Scientist: The target is a BLUF domain-containing protein from Vibrio: MKLIELVYVSKARNRLEQDELEGILSKARKNNTGHDITGLLLYDGYGTFIQVLEGPESSVERLFEKIKTDSRHSGVNRIGFHQINSRSFPDWKMGFRVLDQDLESSIPGYSDFMKHRGEVQYLVEHKSFAMQMVHYFVKKD

The starting minibinder is: MSKKERKSSIFYMRVLKEAIKLAKQQIKEAEEEEDEEETEEEKEERKEYIKELKERLKELEKELAKQ

Predicted starting complex, target first:
């Protein structure tokens, strides 16, 4: 069974209020537990998402098709799709971060990333596509 | 267009631009990964991988041009 990462960017058709966002995250975490999917969801605060999905190829592809047909999205664009040897977010059914807020108030997956900060340079040289995208946006000033 | 919509559009374009940059890097790395000991099967897999990356790059550039 191939392990893959899929990265997509999308725009919400309508702005999401906090309770709608919490509902989406709760559903994602429940679904991902049942299908061996892990990942990270980044939100710009204004309607654009970047999501990383990691898992068995069939599970990730099936989930992505559901996302593409979701009426709340107006522009879903796959920007990365790769076979991988190991997960970047193995402990996260779906980590979450809002990119216009204080880094330290945000995502469970971010905490694990910070533990390895002293090794960041080595990881950057060997990171997957998904991790390079996440690193770029997490480190912007 | 509201202020929020402008910020979200700028962010979306930045995502596309960074993805294009990374795809170009991956293509370059895969093209430079030639190995004298590659089997014919491995060589074909690398060529198919490069083809898929180039197709993705074209799609990303098309999407960026719409913005």
């Amino acid at each position: 069974m191939k392990l893959i990462e899929l990265v997509y960017v999308s725009k919400a058709r309508n702005r999401l209020e906090q309770d709608e966002l919490e509902g989406i995250l709760s559903k994602a975490r429940k679904n991902n537990t049942g299908h061996d999917i892990t990942g990270l969801l980044l939100y710009d605060g204004y309607g654009t998402f970047i999501q990383v999905l990691e898992g068995p190829e069939s599970s990730v592809e099936r989930l992505f098709e559901k996302i593409k047909t979701d009426s709340r999205h107006s522009g879903v664009n796959r920007i990365g799709f790769h076979q991988i040897n190991s997960r970047s977010f193995p402990d996260w059914k779906m980590g979450f971060r809002v990119l216009d807020q204080d880094l330290e108030s945000s995502i469970p997956g971010y905490s694990d990333f910070m533990k390895h900060r002293g090794e960041v340079q080595y990881l950057v040289e060997h990171k997957s596509f998904a991790m390079q995208m996440v690193h770029y946006f997490v480190k912007k000033d | 267009m509201s202020k929020k919509e402008r910020k979200s559009s700028i962010f979306y374009m930045r995502v596309l631009k960074e993805a294009i940059k990374l795809a170009k890097q991956q293509i370059k790395e895969a093209e430079e990964e030639e190995d004298e000991e590659e089997t014919e099967e491995e060589k074909e897999e690398r060529k198919e991988y490069i083809k898929e990356l180039k197709e993705r790059l074209k799609e990303l550039e098309k999407e960026l041009a719409k913005q």

All structures and outcomes here are computed predictions, so real binding may differ.

What does R14I do? Binder Arg14 rests against target Phe137.

Colleague: Predicted affinity decreases sharply, and the mutant has no reliable bound position. Branched isoleucine may lack the reach to cover that ring.

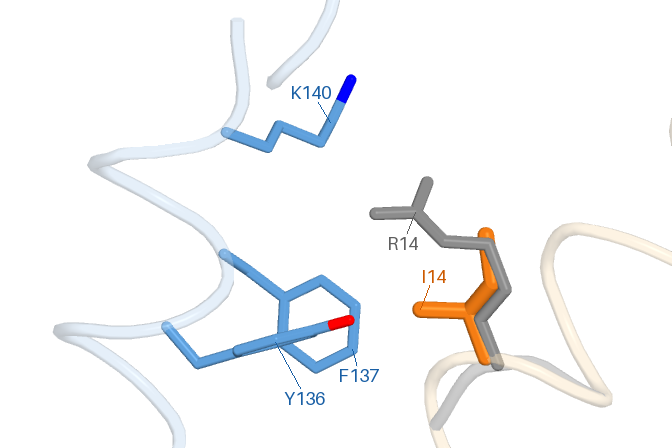
R14I overlaid on the earlier pose, with the old side chain gray, the new one orange, and target Tyr136, Phe137 and Lys140 blue. In every panel, a dashed line is a polar contact in that particular model; the text follows the consensus of the predictions, so the two can differ.

Scientist: And R14H, at the same contact with target Phe137?

Colleague: It is predicted to be harmful, and the binder's placement is uncertain. Both replacements suggest that arginine's length or charge matters.

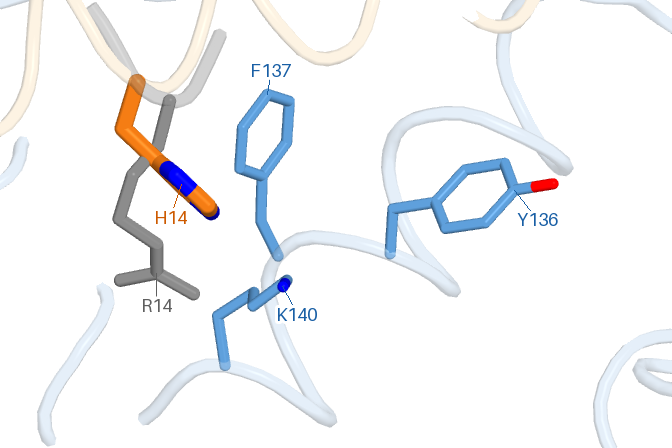
R14H beside target Tyr136, Phe137 and Lys140.

Scientist: Binder Ser8 hydrogen-bonds to target Asp44 and Thr48 and touches Tyr46. How does S8L fare?

Colleague: The modelled interaction gets much weaker, with no dependable complex. Leucine's side chain cannot make those bonds and probably suits this polar spot poorly.

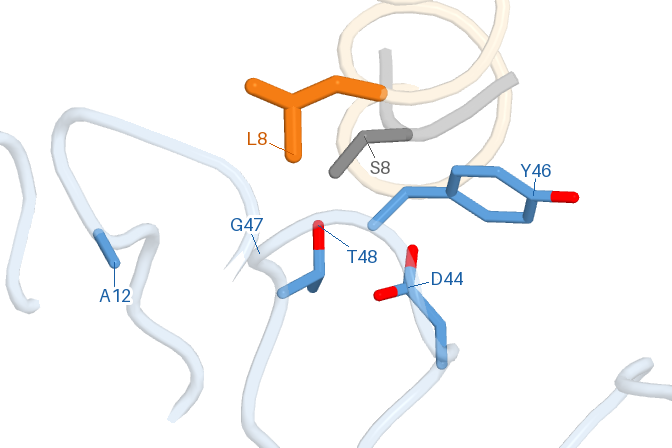
S8L among target Asp44, Tyr46 and Thr48.

Scientist: What about V15A? Binder Val15 sits against target Val9, Ile50 and Phe137.

Colleague: It is expected to reduce affinity. The new contacts are uncertain, but alanine probably leaves this hydrophobic patch underfilled.

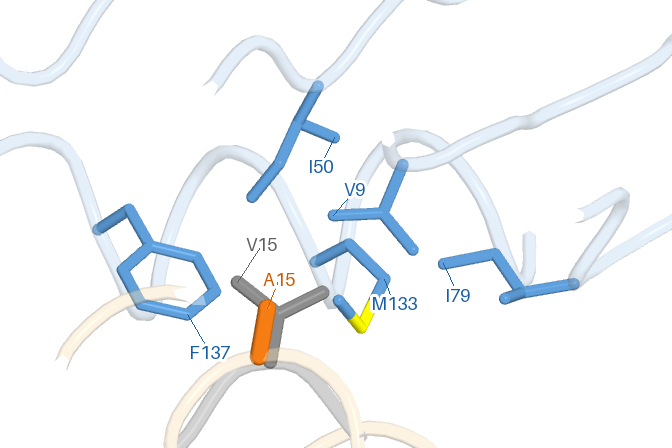
V15A facing target Val9, Ile50 and Phe137.

Scientist: A19W enlarges binder Ala19, which touches target Ile79 and Met133. What happens?

Colleague: It is predicted to be very harmful, and no convincing arrangement emerges. A space that fits a methyl group likely cannot hold tryptophan.

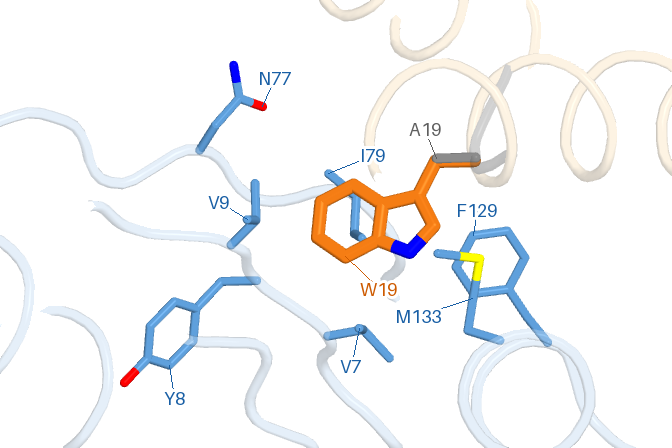
A19W overlaid on the earlier pose, near target Val9, Ile79 and Met133.

Scientist: On the binder's second helix, Tyr49 only grazes target His82. What does Y49K do?

Colleague: Predicted affinity decreases, and the docking becomes uncertain. So faint a contact does not explain the loss.

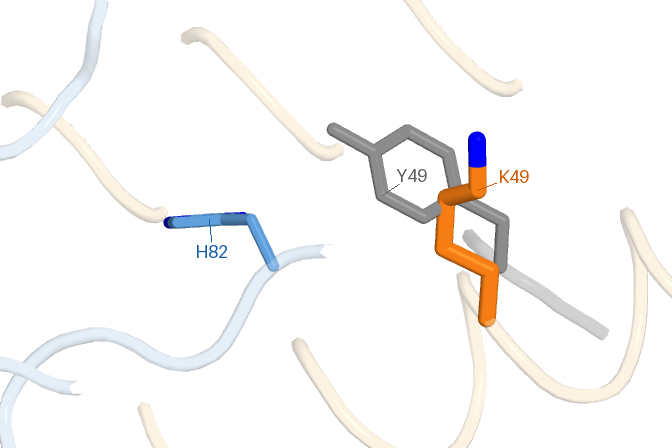
Y49K near target His82.

Scientist: Binder Phe11 lies among target Asp44, Thr48, Ile50, Leu99 and Phe137. And F11Y?

Colleague: The modelled interaction gets weaker, without a trustworthy bound structure. The added hydroxyl may be costly to bury in this largely nonpolar pocket.

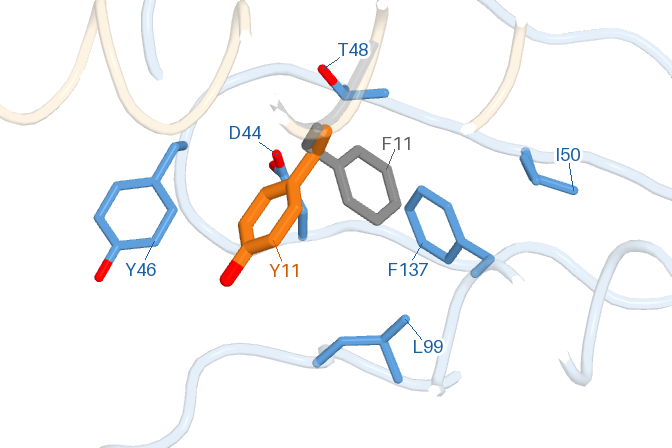
F11Y among target Asp44, Thr48, Ile50, Leu99 and Phe137.

Scientist: Binder Lys4 touches target Tyr46 and lies near the target's positive Arg15. How does K4F fare?

Colleague: It is expected to enhance affinity, so this mutant replaces the starting design as the incumbent. Phenylalanine lies against both residues, probably removing charge repulsion while offering a flat packing surface.

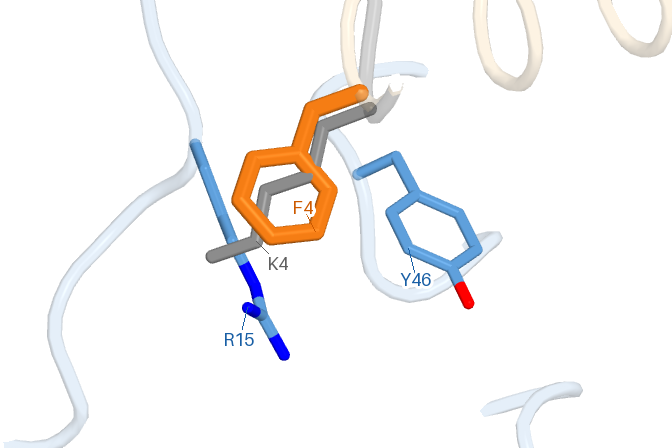
K4F beside target Arg15 and Tyr46.

Scientist: What about Y12P+L22A+Y49F+E63D? Binder Tyr12 touches target Val9, Lys11 and Thr48, and binder Leu22 meets target Phe129, Gln132 and Met133. Binder Tyr49 brushes target His82, while binder Glu63 hydrogen-bonds to target Asn77.

Colleague: Predicted affinity decreases greatly, and the binder cannot be placed with confidence. Proline may disrupt the first helix and alanine may sacrifice packing, but no single replacement can be blamed.

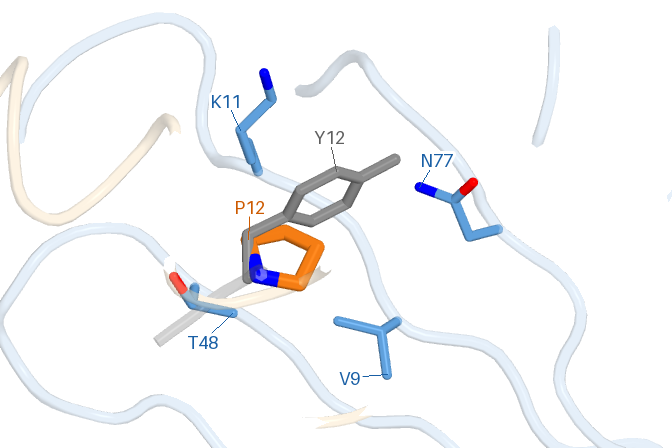
Y12P near target Val9, Lys11, Thr48 and Asn77.

Scientist: In the incumbent, binder Arg56 touches target Gly80 and Phe81, hydrogen-bonding to the latter's backbone. What does R56Y do?

Colleague: It is predicted to be harmful. Tyrosine instead meets target Arg78 and Ile79 and bonds to the backbone of Ile79 and Gly80. A rigid ring may follow this strand less well than a flexible polar chain that reaches Phe81.

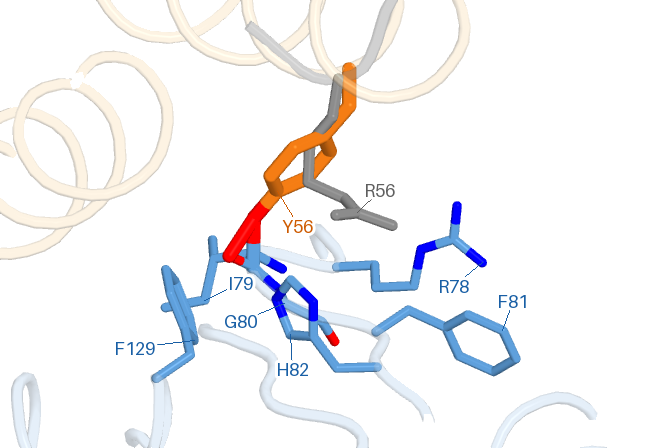
R56Y along target Arg78 through His82.

Scientist: Binder Glu18 lies against target Met133, Tyr136 and Phe137. What happens with E18Y?

Colleague: The modelled interaction gets stronger, and the replacement is kept. Tyrosine touches the same residues, and its ring likely suits that hydrophobic surface better than a carboxylate. Elsewhere, binder Gln67 gains a hydrogen bond to target Lys11, while binder Ala19 loses contact with target Met133.

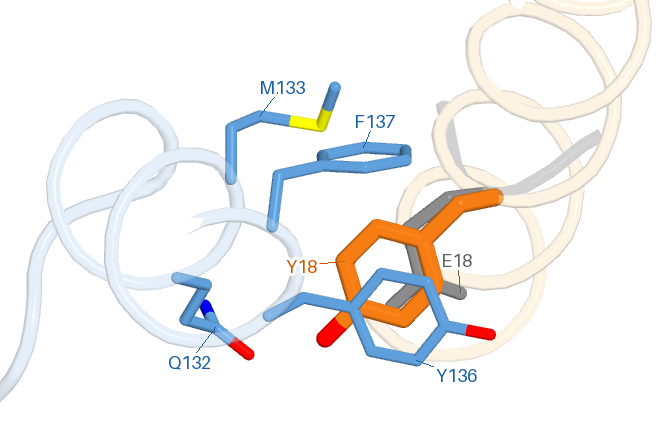
E18Y against target Met133, Tyr136 and Phe137.

Scientist: And S8K? Binder Ser8 still bonds to target Asp44 and Thr48 and touches Tyr46.

Colleague: It is predicted to be harmless but no improvement, so serine stays. Lysine contacts target Lys11, Tyr46, Gly47 and Thr48, bonds to the target's Ala12 backbone, and keeps its own backbone bond to Thr48. Binder Lys7 also gains a bond to target Tyr46. These polar contacts may offset the lost ones, so leucine's trouble is probably more than size.

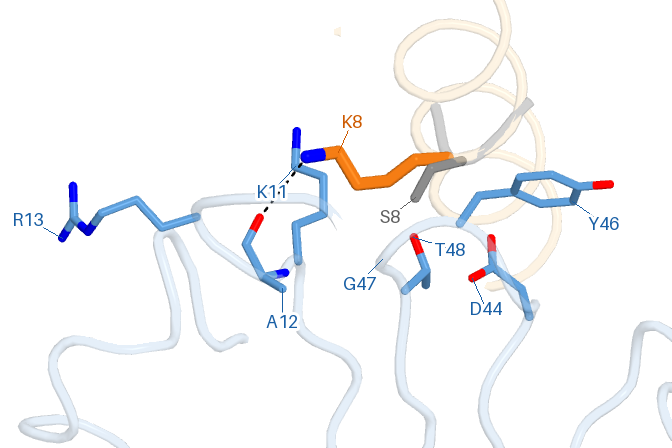
S8K among target Lys11, Ala12, Asp44, Tyr46 and Thr48.

Scientist: Binder Leu60 leans on target Ile79. How does L60I fare?

Colleague: Predicted affinity increases, giving a new incumbent. Isoleucine touches the same residue, perhaps more snugly. Binder Arg56 gains contact with target Phe81, but nears the target's positive Arg78 and loses a bond to His82. Binder Gln67 loses its bond to target Lys11. These mixed shifts do not clearly explain the gain.

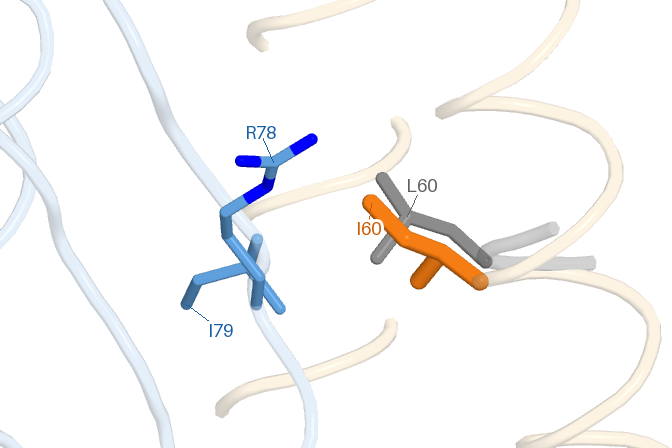
L60I beside target Arg78 and Ile79.

Scientist: What about F4E+S9Q+Q26M+R56Q? Binder Phe4 touches target Arg15 and Tyr46, binder Ser9 skims target Lys11, and binder Gln26 bonds to target His82. Binder Arg56 runs along target Ile79 to Phe81, close to Arg78.

Colleague: Together they are predicted to be helpful, and all are carried forward. Binder Glu4 forms a salt bridge with target Arg15 and still touches Tyr46. Binder Gln9 hydrogen-bonds to target Lys11, and binder Met26 settles against target Phe129. Binder Gln56 bonds to target His82 and the backbone of Ile79 and Phe81. Binder Leu53 now meets target His82, and binder Gln67 regains its bond to target Lys11. Better charge matching and added hydrogen bonds plausibly contribute, though the credit cannot be divided.

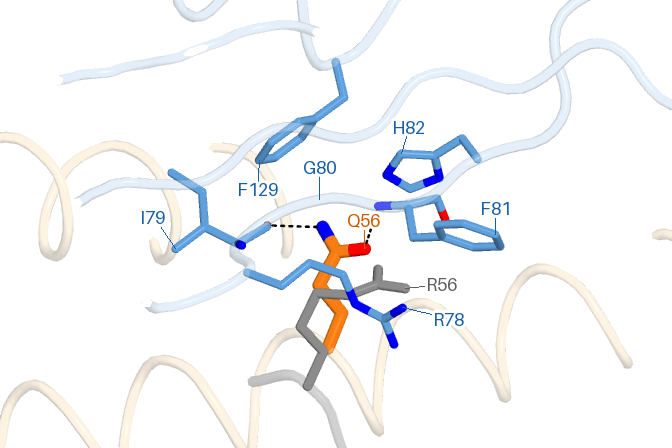
R56Q along target Arg78 through His82.

Scientist: What does L53D do to that contact between binder Leu53 and target His82?

Colleague: Predicted affinity is essentially unchanged, so leucine stays. Aspartate hydrogen-bonds to the histidine, which binder Met26 now touches, and binder Tyr49 bonds to target Gln83. Binder Gln56 trades its bonds with target Phe81 and His82 for one to the Arg78 backbone. Gains and losses seem to cancel.

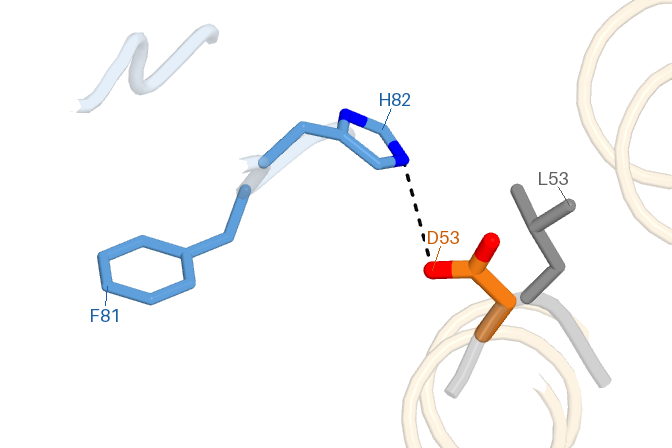
L53D near target Phe81 and His82.

Scientist: And Q9Y+Y12Q+Y18I+A23L? Binder Gln9 bonds to target Lys11, while binder Tyr12 touches target Val9, Lys11 and Thr48 and bonds to Asn77. Binder Tyr18 covers target Met133, Tyr136 and Phe137, and binder Ala23 just reaches target Phe129.

Colleague: The combination is expected to reduce affinity greatly. On the binder, Tyr9 finds no lasting partner, Gln12 makes only glancing contacts, and Ile18 misses target Phe137, although Leu23 rests on target Phe129. Binder Ser8 loses its backbone-mediated bonds with target Thr48, and binder Leu53 leaves target His82. Removing both existing tyrosines is a plausible cause, but neither is tested alone here.

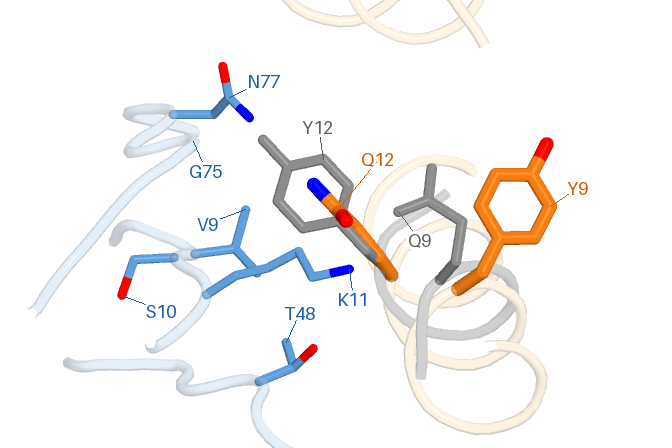
Y12Q and Q9Y near target Val9, Lys11, Thr48 and Asn77.

Scientist: Which design is best overall?

Colleague: The incumbent, K4E+S9Q+E18Y+Q26M+R56Q+L60I relative to the start, has a far stronger modelled interaction and a confidently predicted interface: MSKEERKSQIFYMRVLKYAIKLAKQMIKEAEEEEDEEETEEEKEERKEYIKELKEQLKEIEKELAKQ

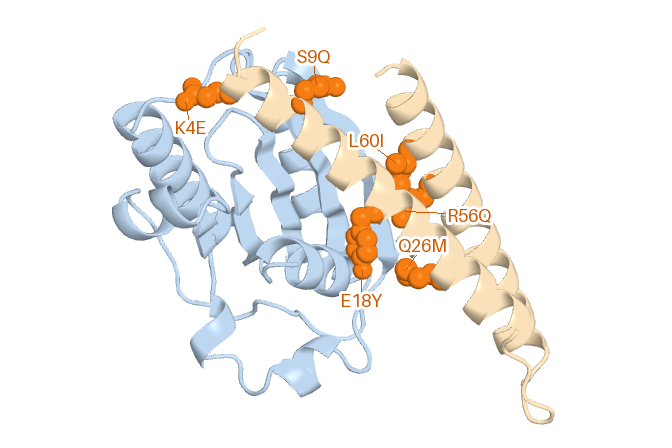
The final complex, with the target pale blue, the binder pale orange, and side chains that differ from the start as orange spheres.

Scientist: So what does this target want from a binder?

Colleague: The predictions favor a closely fitted hydrophobic face on the first helix. Binder Phe11 and Val15 cover target Ile50 and Phe137, with long Arg14 beside them. The binder's aromatic Tyr18, small Ala19 and Leu22 surround target Met133, while its Ile60 meets target Ile79 and its Met26 meets target Phe129.

Around that core they favor polar partners: binder Ser8 for target Asp44 and Thr48, binder Gln9 for target Lys11, binder Tyr12 and Glu63 for target Asn77, and flexible binder Gln56 for the target strand's backbone. Binder position 4 does better with phenylalanine than lysine beside target Arg15, and glutamate works there in combination.

On the binder, they disfavor shortening Arg14 or Val15, a bulky ring at 19, tyrosine at 11 or 56, leucine at 8 and lysine at 49. Proline within the first helix is also suspect, though it appears only alongside other replacements.